Researcher: The target is an enamine/imine deaminase from Pseudomonadota, possibly one domain of it. Our nanobody's site is largely helical, with neighbouring strands and loops.

Target: MKPETIHPEGWAPALGYSNGMLMPDGTLHIGGQIGWDKDKNFVEGGFIAQMEQALANIAEIVRAAGGDVTDVGRLTWFVKDKAEYLAHQREVGQAYRRVFGKHFPAMSMLIVQDLVEDDALIEIEATAFIAPST

Starting nanobody: EVQLVESGGGLVQPGGSLRLSCAASGFEVFFDAMSWVRQAPGKGLEWIGRIFVIGYLKYNPSLKSLVTISRDNSKNTLYLQMNSLRAEDTATYYCARNGDGVLADLGGFDIWGQGTTVTVSS

Modeller: Every structure and binding effect here is computed, not measured. Residues are numbered sequentially along each chain, without an antibody scheme. Each round mutates the reference, the best nanobody so far.

Researcher: What about asparagine in place of Phe52 and valine in place of Ile54, both in CDR2?

Modeller: The pair is predicted to bind far worse, with no reliable pose. Phe52 rests against target Leu86 and Gln89, and Ile54 against target Trp77, Tyr85 and Met107, so lost hydrophobic surface may be responsible.

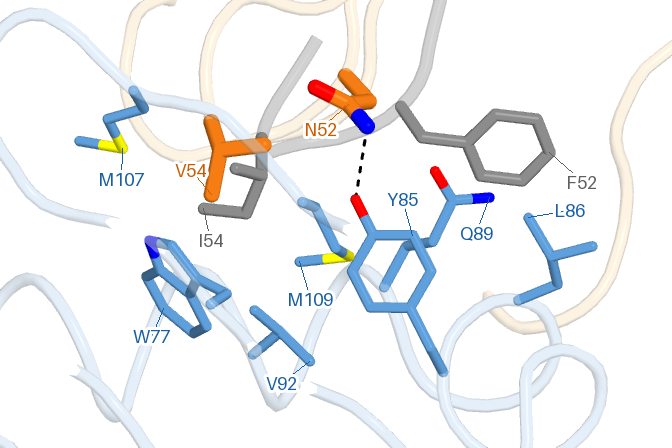
Asparagine 52 and valine 54 near target Trp77, Tyr85 and Gln89, with old side chains gray, new ones orange and target residues blue. Dashes in these pictures mark polar contacts in a single prediction; the text follows the consensus of the predictions, so the two can differ.

Researcher: And phenylalanine in place of Ile54?

Modeller: The modelled interaction gets stronger, making this the reference. The ring keeps isoleucine's packing partners and adds target Val92, Tyr96, Phe104 and Met109. Filling this hydrophobic pocket apparently outweighs losing a backbone hydrogen bond to target Tyr85 and some packing elsewhere. Binder Glu28 also gains a salt bridge to target Arg97.

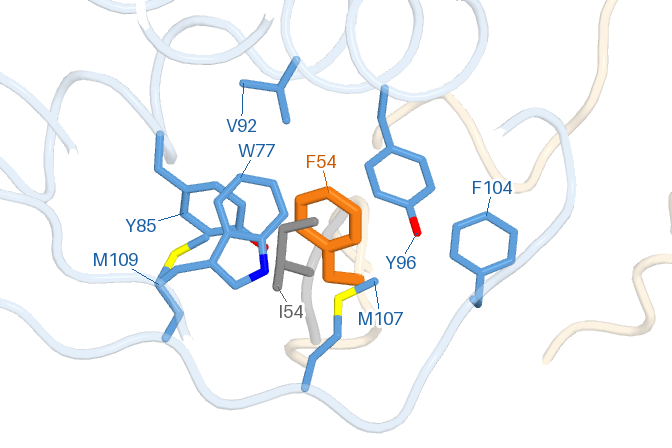
Phenylalanine in place of Ile54, among target Trp77, Tyr85, Tyr96 and Met107.

Researcher: Lysine in place of Glu28 in CDR1, with arginine in place of Tyr56 in CDR2?

Modeller: That is predicted to impair binding. Glu28's salt bridges to target Arg97 and Lys102 give way to likely repulsion from Lys102. Tyr56 only grazes the target, and arginine finds no lasting contact.

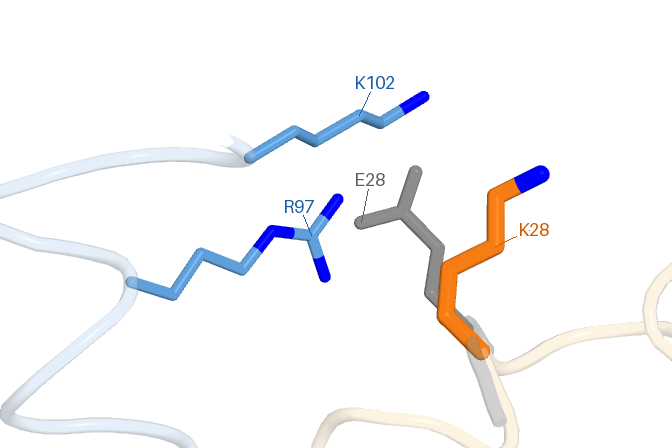
Lysine in place of Glu28, near target Arg97 and Lys102.

Researcher: Glycine in place of Phe31 in CDR1, and threonine in place of Phe54?

Modeller: This variant is far less likely to bind, by the model, and has no dependable pose. Phe31 normally covers target Gly93, Arg97, Lys102 and Phe104, so removing both rings probably strips away much of the packing.

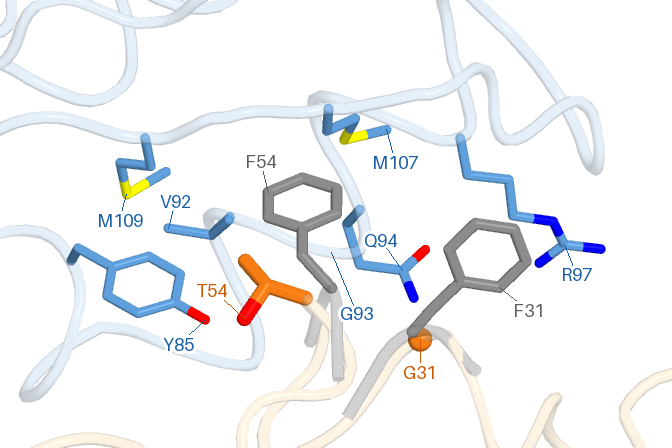
Glycine 31 and threonine 54 overlaid on the reference pose, near target Tyr85, Gly93 and Arg97.

Researcher: What does methionine in place of Leu103 do in CDR3?

Modeller: Predicted binding is about the same, so leucine stays. Both touch target Leu86 and Ala87; methionine also reaches Ala83, without evident benefit.

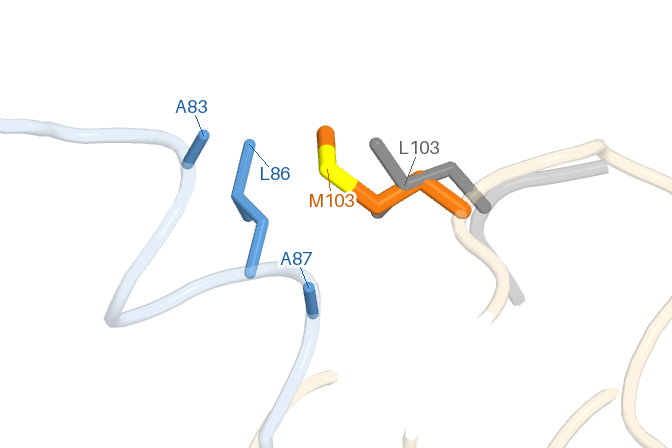
Methionine in place of Leu103, beside target Ala83, Leu86 and Ala87.

Researcher: Serine in place of Ala33 in CDR1, plus methionine in place of Gly101 in CDR3?

Modeller: The modelled interaction is essentially unchanged, and neither is kept. Serine still meets target Gln89. Methionine retains the backbone hydrogen bond to target Ala87 and adds packing against His88, while binder Asp100 loses contacts, perhaps cancelling any gain.

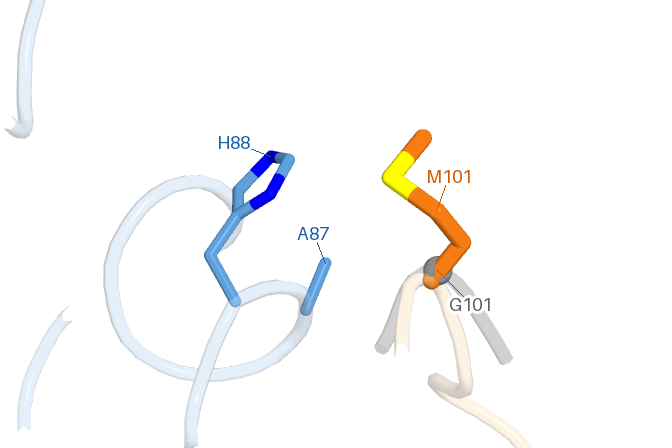
Methionine in place of Gly101, beside target Ala87 and His88.

Researcher: Lysine in place of Phe31?

Modeller: Binding is predicted to be far worse, and no convincing pose emerges. Lysine removes the ring and would put positive charge beside target Arg97 and Lys102, both plausible penalties.

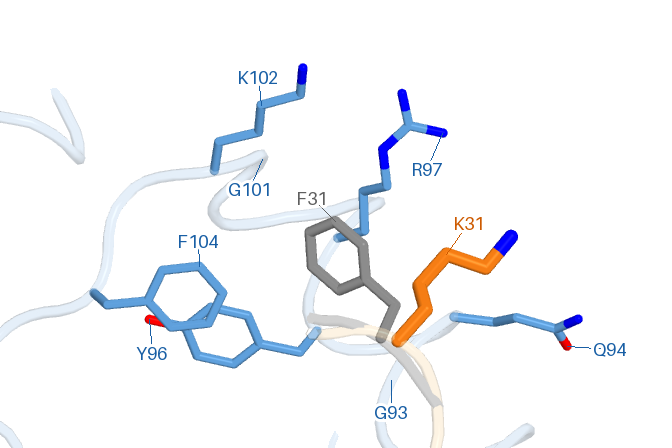
Lysine in place of Phe31, near target Arg97, Lys102 and Phe104.

Researcher: Methionine in place of Phe30 in CDR1, with lysine in place of Gly99 in CDR3?

Modeller: Together they are predicted to improve binding, and both enter the reference. Methionine keeps the contact with target Phe104 and adds Lys102. Position 99 only brushes target Arg90 before and after, although binder Arg97 now packs against that arginine. Either mutation could be responsible.

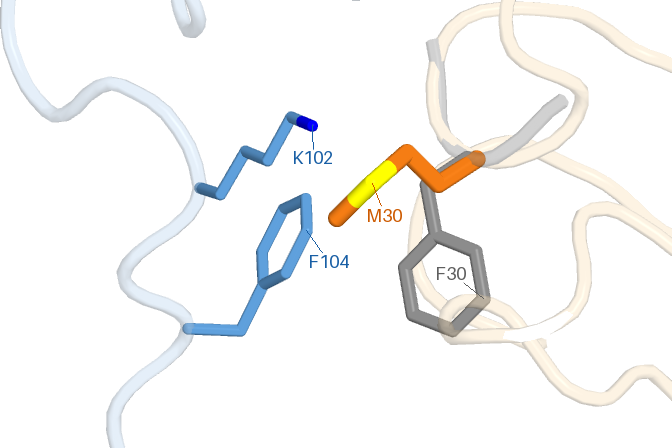
Methionine in place of Phe30, beside target Lys102 and Phe104.

Researcher: Aspartate in place of Phe54, and isoleucine in place of Val102 in CDR3?

Modeller: The modelled interaction gets much weaker, leaving no trustworthy pose. Val102 hardly meets target Ala87, so the likelier cause is a charge replacing the ring in the hydrophobic pocket.

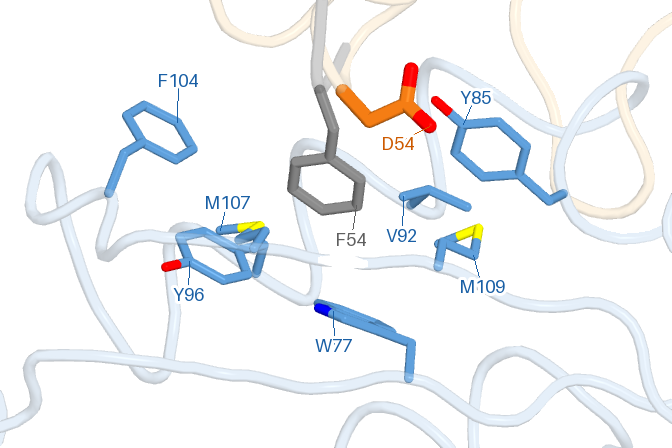
Aspartate 54 overlaid on the reference pose, among target Trp77, Tyr85 and Met107.

Researcher: Tyrosine in place of Glu28 and tryptophan in place of Met30?

Modeller: By the model, this pair is less likely to bind. Tyrosine lies against target Arg97 and hydrogen-bonds to Lys102, probably a poor exchange for the salt bridges. Tryptophan keeps methionine's partners, while binder Phe31 loses touch with target Lys102.

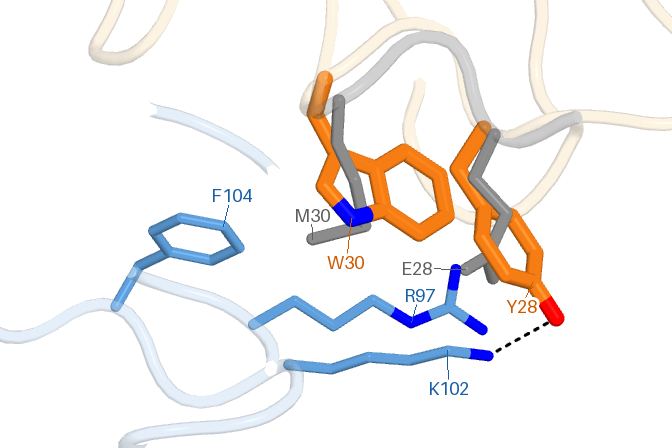
Tyrosine 28 and tryptophan 30 near target Arg97, Lys102 and Phe104.

Researcher: How about leucine in place of Asp100 in CDR3?

Modeller: It is predicted to impair binding severely. Despite the like charge of target Glu91 nearby, aspartate hydrogen-bonds to the target backbone at Gln89, Arg90 and Glu91. Leucine packs there but cannot make those bonds. Binder Gly101 and Leu103 also lose contacts, suggesting that aspartate anchors the loop.

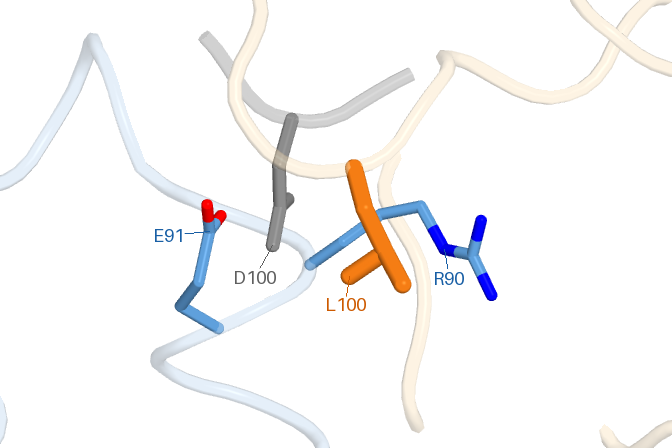
Leucine in place of Asp100 near target Arg90 and Glu91, with the old binder overlaid on the new pose.

Researcher: Glutamate in place of Met30, with leucine in place of Phe52?

Modeller: This is predicted to bind better and becomes the reference. Glutamate still packs against target Phe104, though no longer Lys102. Leucine keeps target Gln89 and trades Leu86 for Tyr85. Binder Tyr56 now rests on target Tyr85 and Met109, hydrogen-bonding to the latter's backbone. The smaller leucine may let CDR2 settle closer, but neither mutation is tested alone.

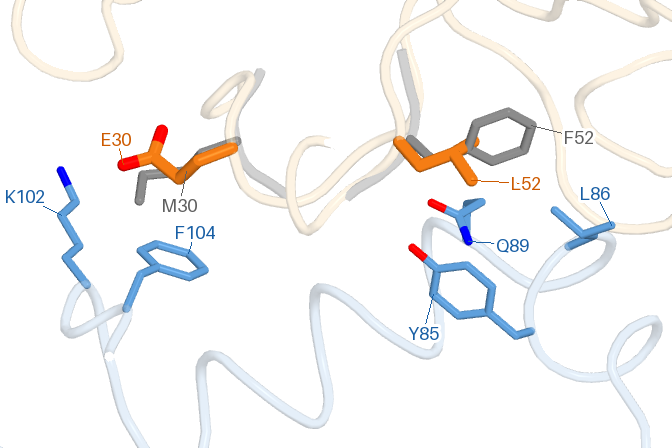
Glutamate 30 and leucine 52 with target Tyr85, Gln89, Lys102 and Phe104.

Researcher: Serine in place of Leu52, and serine in place of the binder's Arg97 in CDR3?

Modeller: The modelled interaction gets far weaker. The serines hydrogen-bond to target Tyr85 and Arg90 respectively, but the old packing disappears, as does binder Ala104's backbone bond to target Leu86. Small polar groups seem unable to replace that bulk.

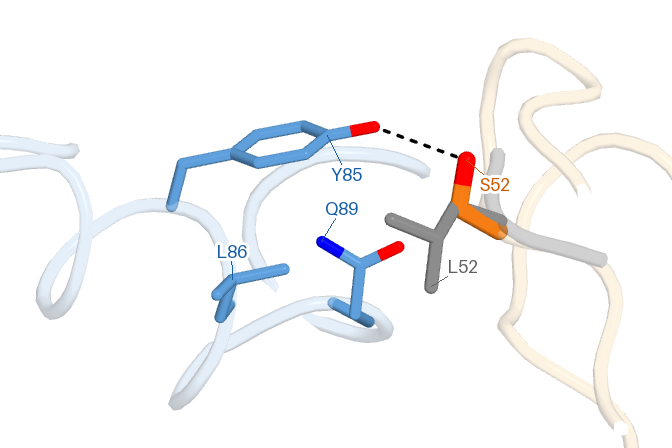
Serine in place of Leu52, near target Tyr85, Leu86 and Gln89.

Researcher: Tyrosine in place of Phe54?

Modeller: It is predicted to bind much worse. The ring touches the same residues, so the contacts don't explain this. Possibly the pocket has no room or hydrogen-bond partner for the hydroxyl.

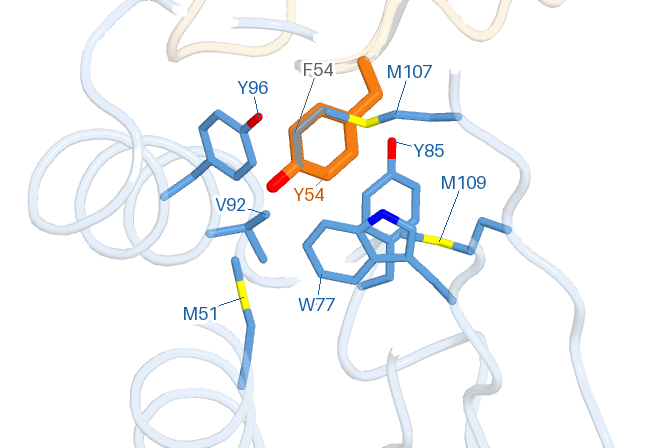
Tyrosine in place of Phe54, among target Met51, Trp77, Tyr96 and Met107.

Researcher: Serine in place of Asp32 in CDR1, with lysine in place of binder Arg97?

Modeller: Binding becomes far less likely, by the model. Asp32's salt bridge and Arg97's packing, both with target Arg90, vanish, and neither replacement holds a contact. A new bridge from binder Asp100 to that arginine apparently cannot compensate.

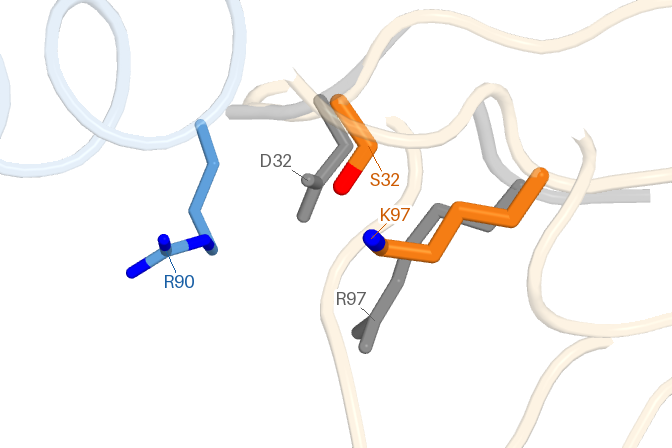
Serine 32 and lysine 97 near target Arg90.

Researcher: Tryptophan in place of Phe31 and glutamate in place of Asp32?

Modeller: These are predicted to impair binding greatly. Tryptophan exchanges target Lys102 for Tyr96, and glutamate keeps the bridge to target Arg90. However, binder Glu30, Tyr56 and Asp100 all lose contacts, so the larger side chains may disturb the surrounding fit.

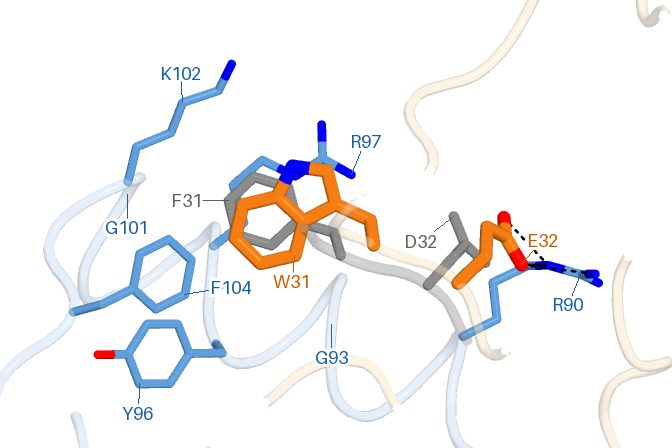
Tryptophan 31 and glutamate 32 near target Arg90, Tyr96, Arg97 and Phe104.

Researcher: Which design ranks best overall?

Modeller: The one carrying Glu30, Leu52, Phe54 and Lys99. It is predicted to bind far better than the start, with a confidently modelled interface.

Its sequence: EVQLVESGGGLVQPGGSLRLSCAASGFEVEFDAMSWVRQAPGKGLEWIGRILVFGYLKYNPSLKSLVTISRDNSKNTLYLQMNSLRAEDTATYYCARNKDGVLADLGGFDIWGQGTTVTVSS

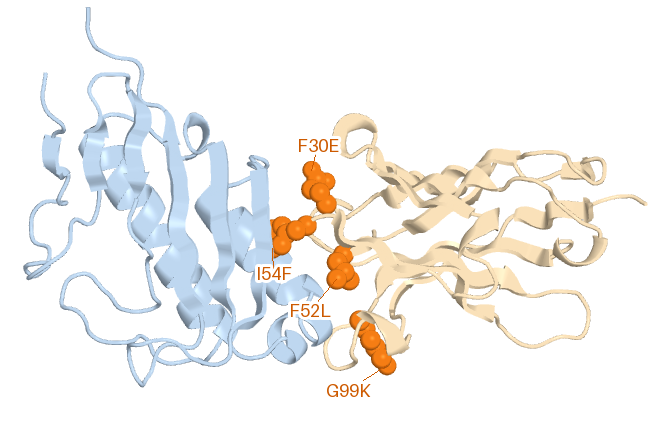
The whole final complex, with the target pale blue, the binder pale orange and side chains differing from the start as orange spheres.

Researcher: What does this target want from a binder?

Modeller: The predictions favor phenylalanine at binder position 54 to fill the hydrophobic pocket, another at 31, and leucine at 52 alongside Tyr56. They also favor acidic side chains: Glu28 facing target Arg97 and Lys102, Asp32 facing target Arg90, and Asp100 holding the target backbone. Binder Arg97 seems worth retaining, though the evidence there, as at 28, 32 and 52, comes from paired mutations. Positions 30, 33, 101 and 103 look more tolerant. The predictions argue against polar groups at 54, even tyrosine's hydroxyl, positive charge at 28 or 31, small polar residues at 52, and enlarging 31 and 32 together.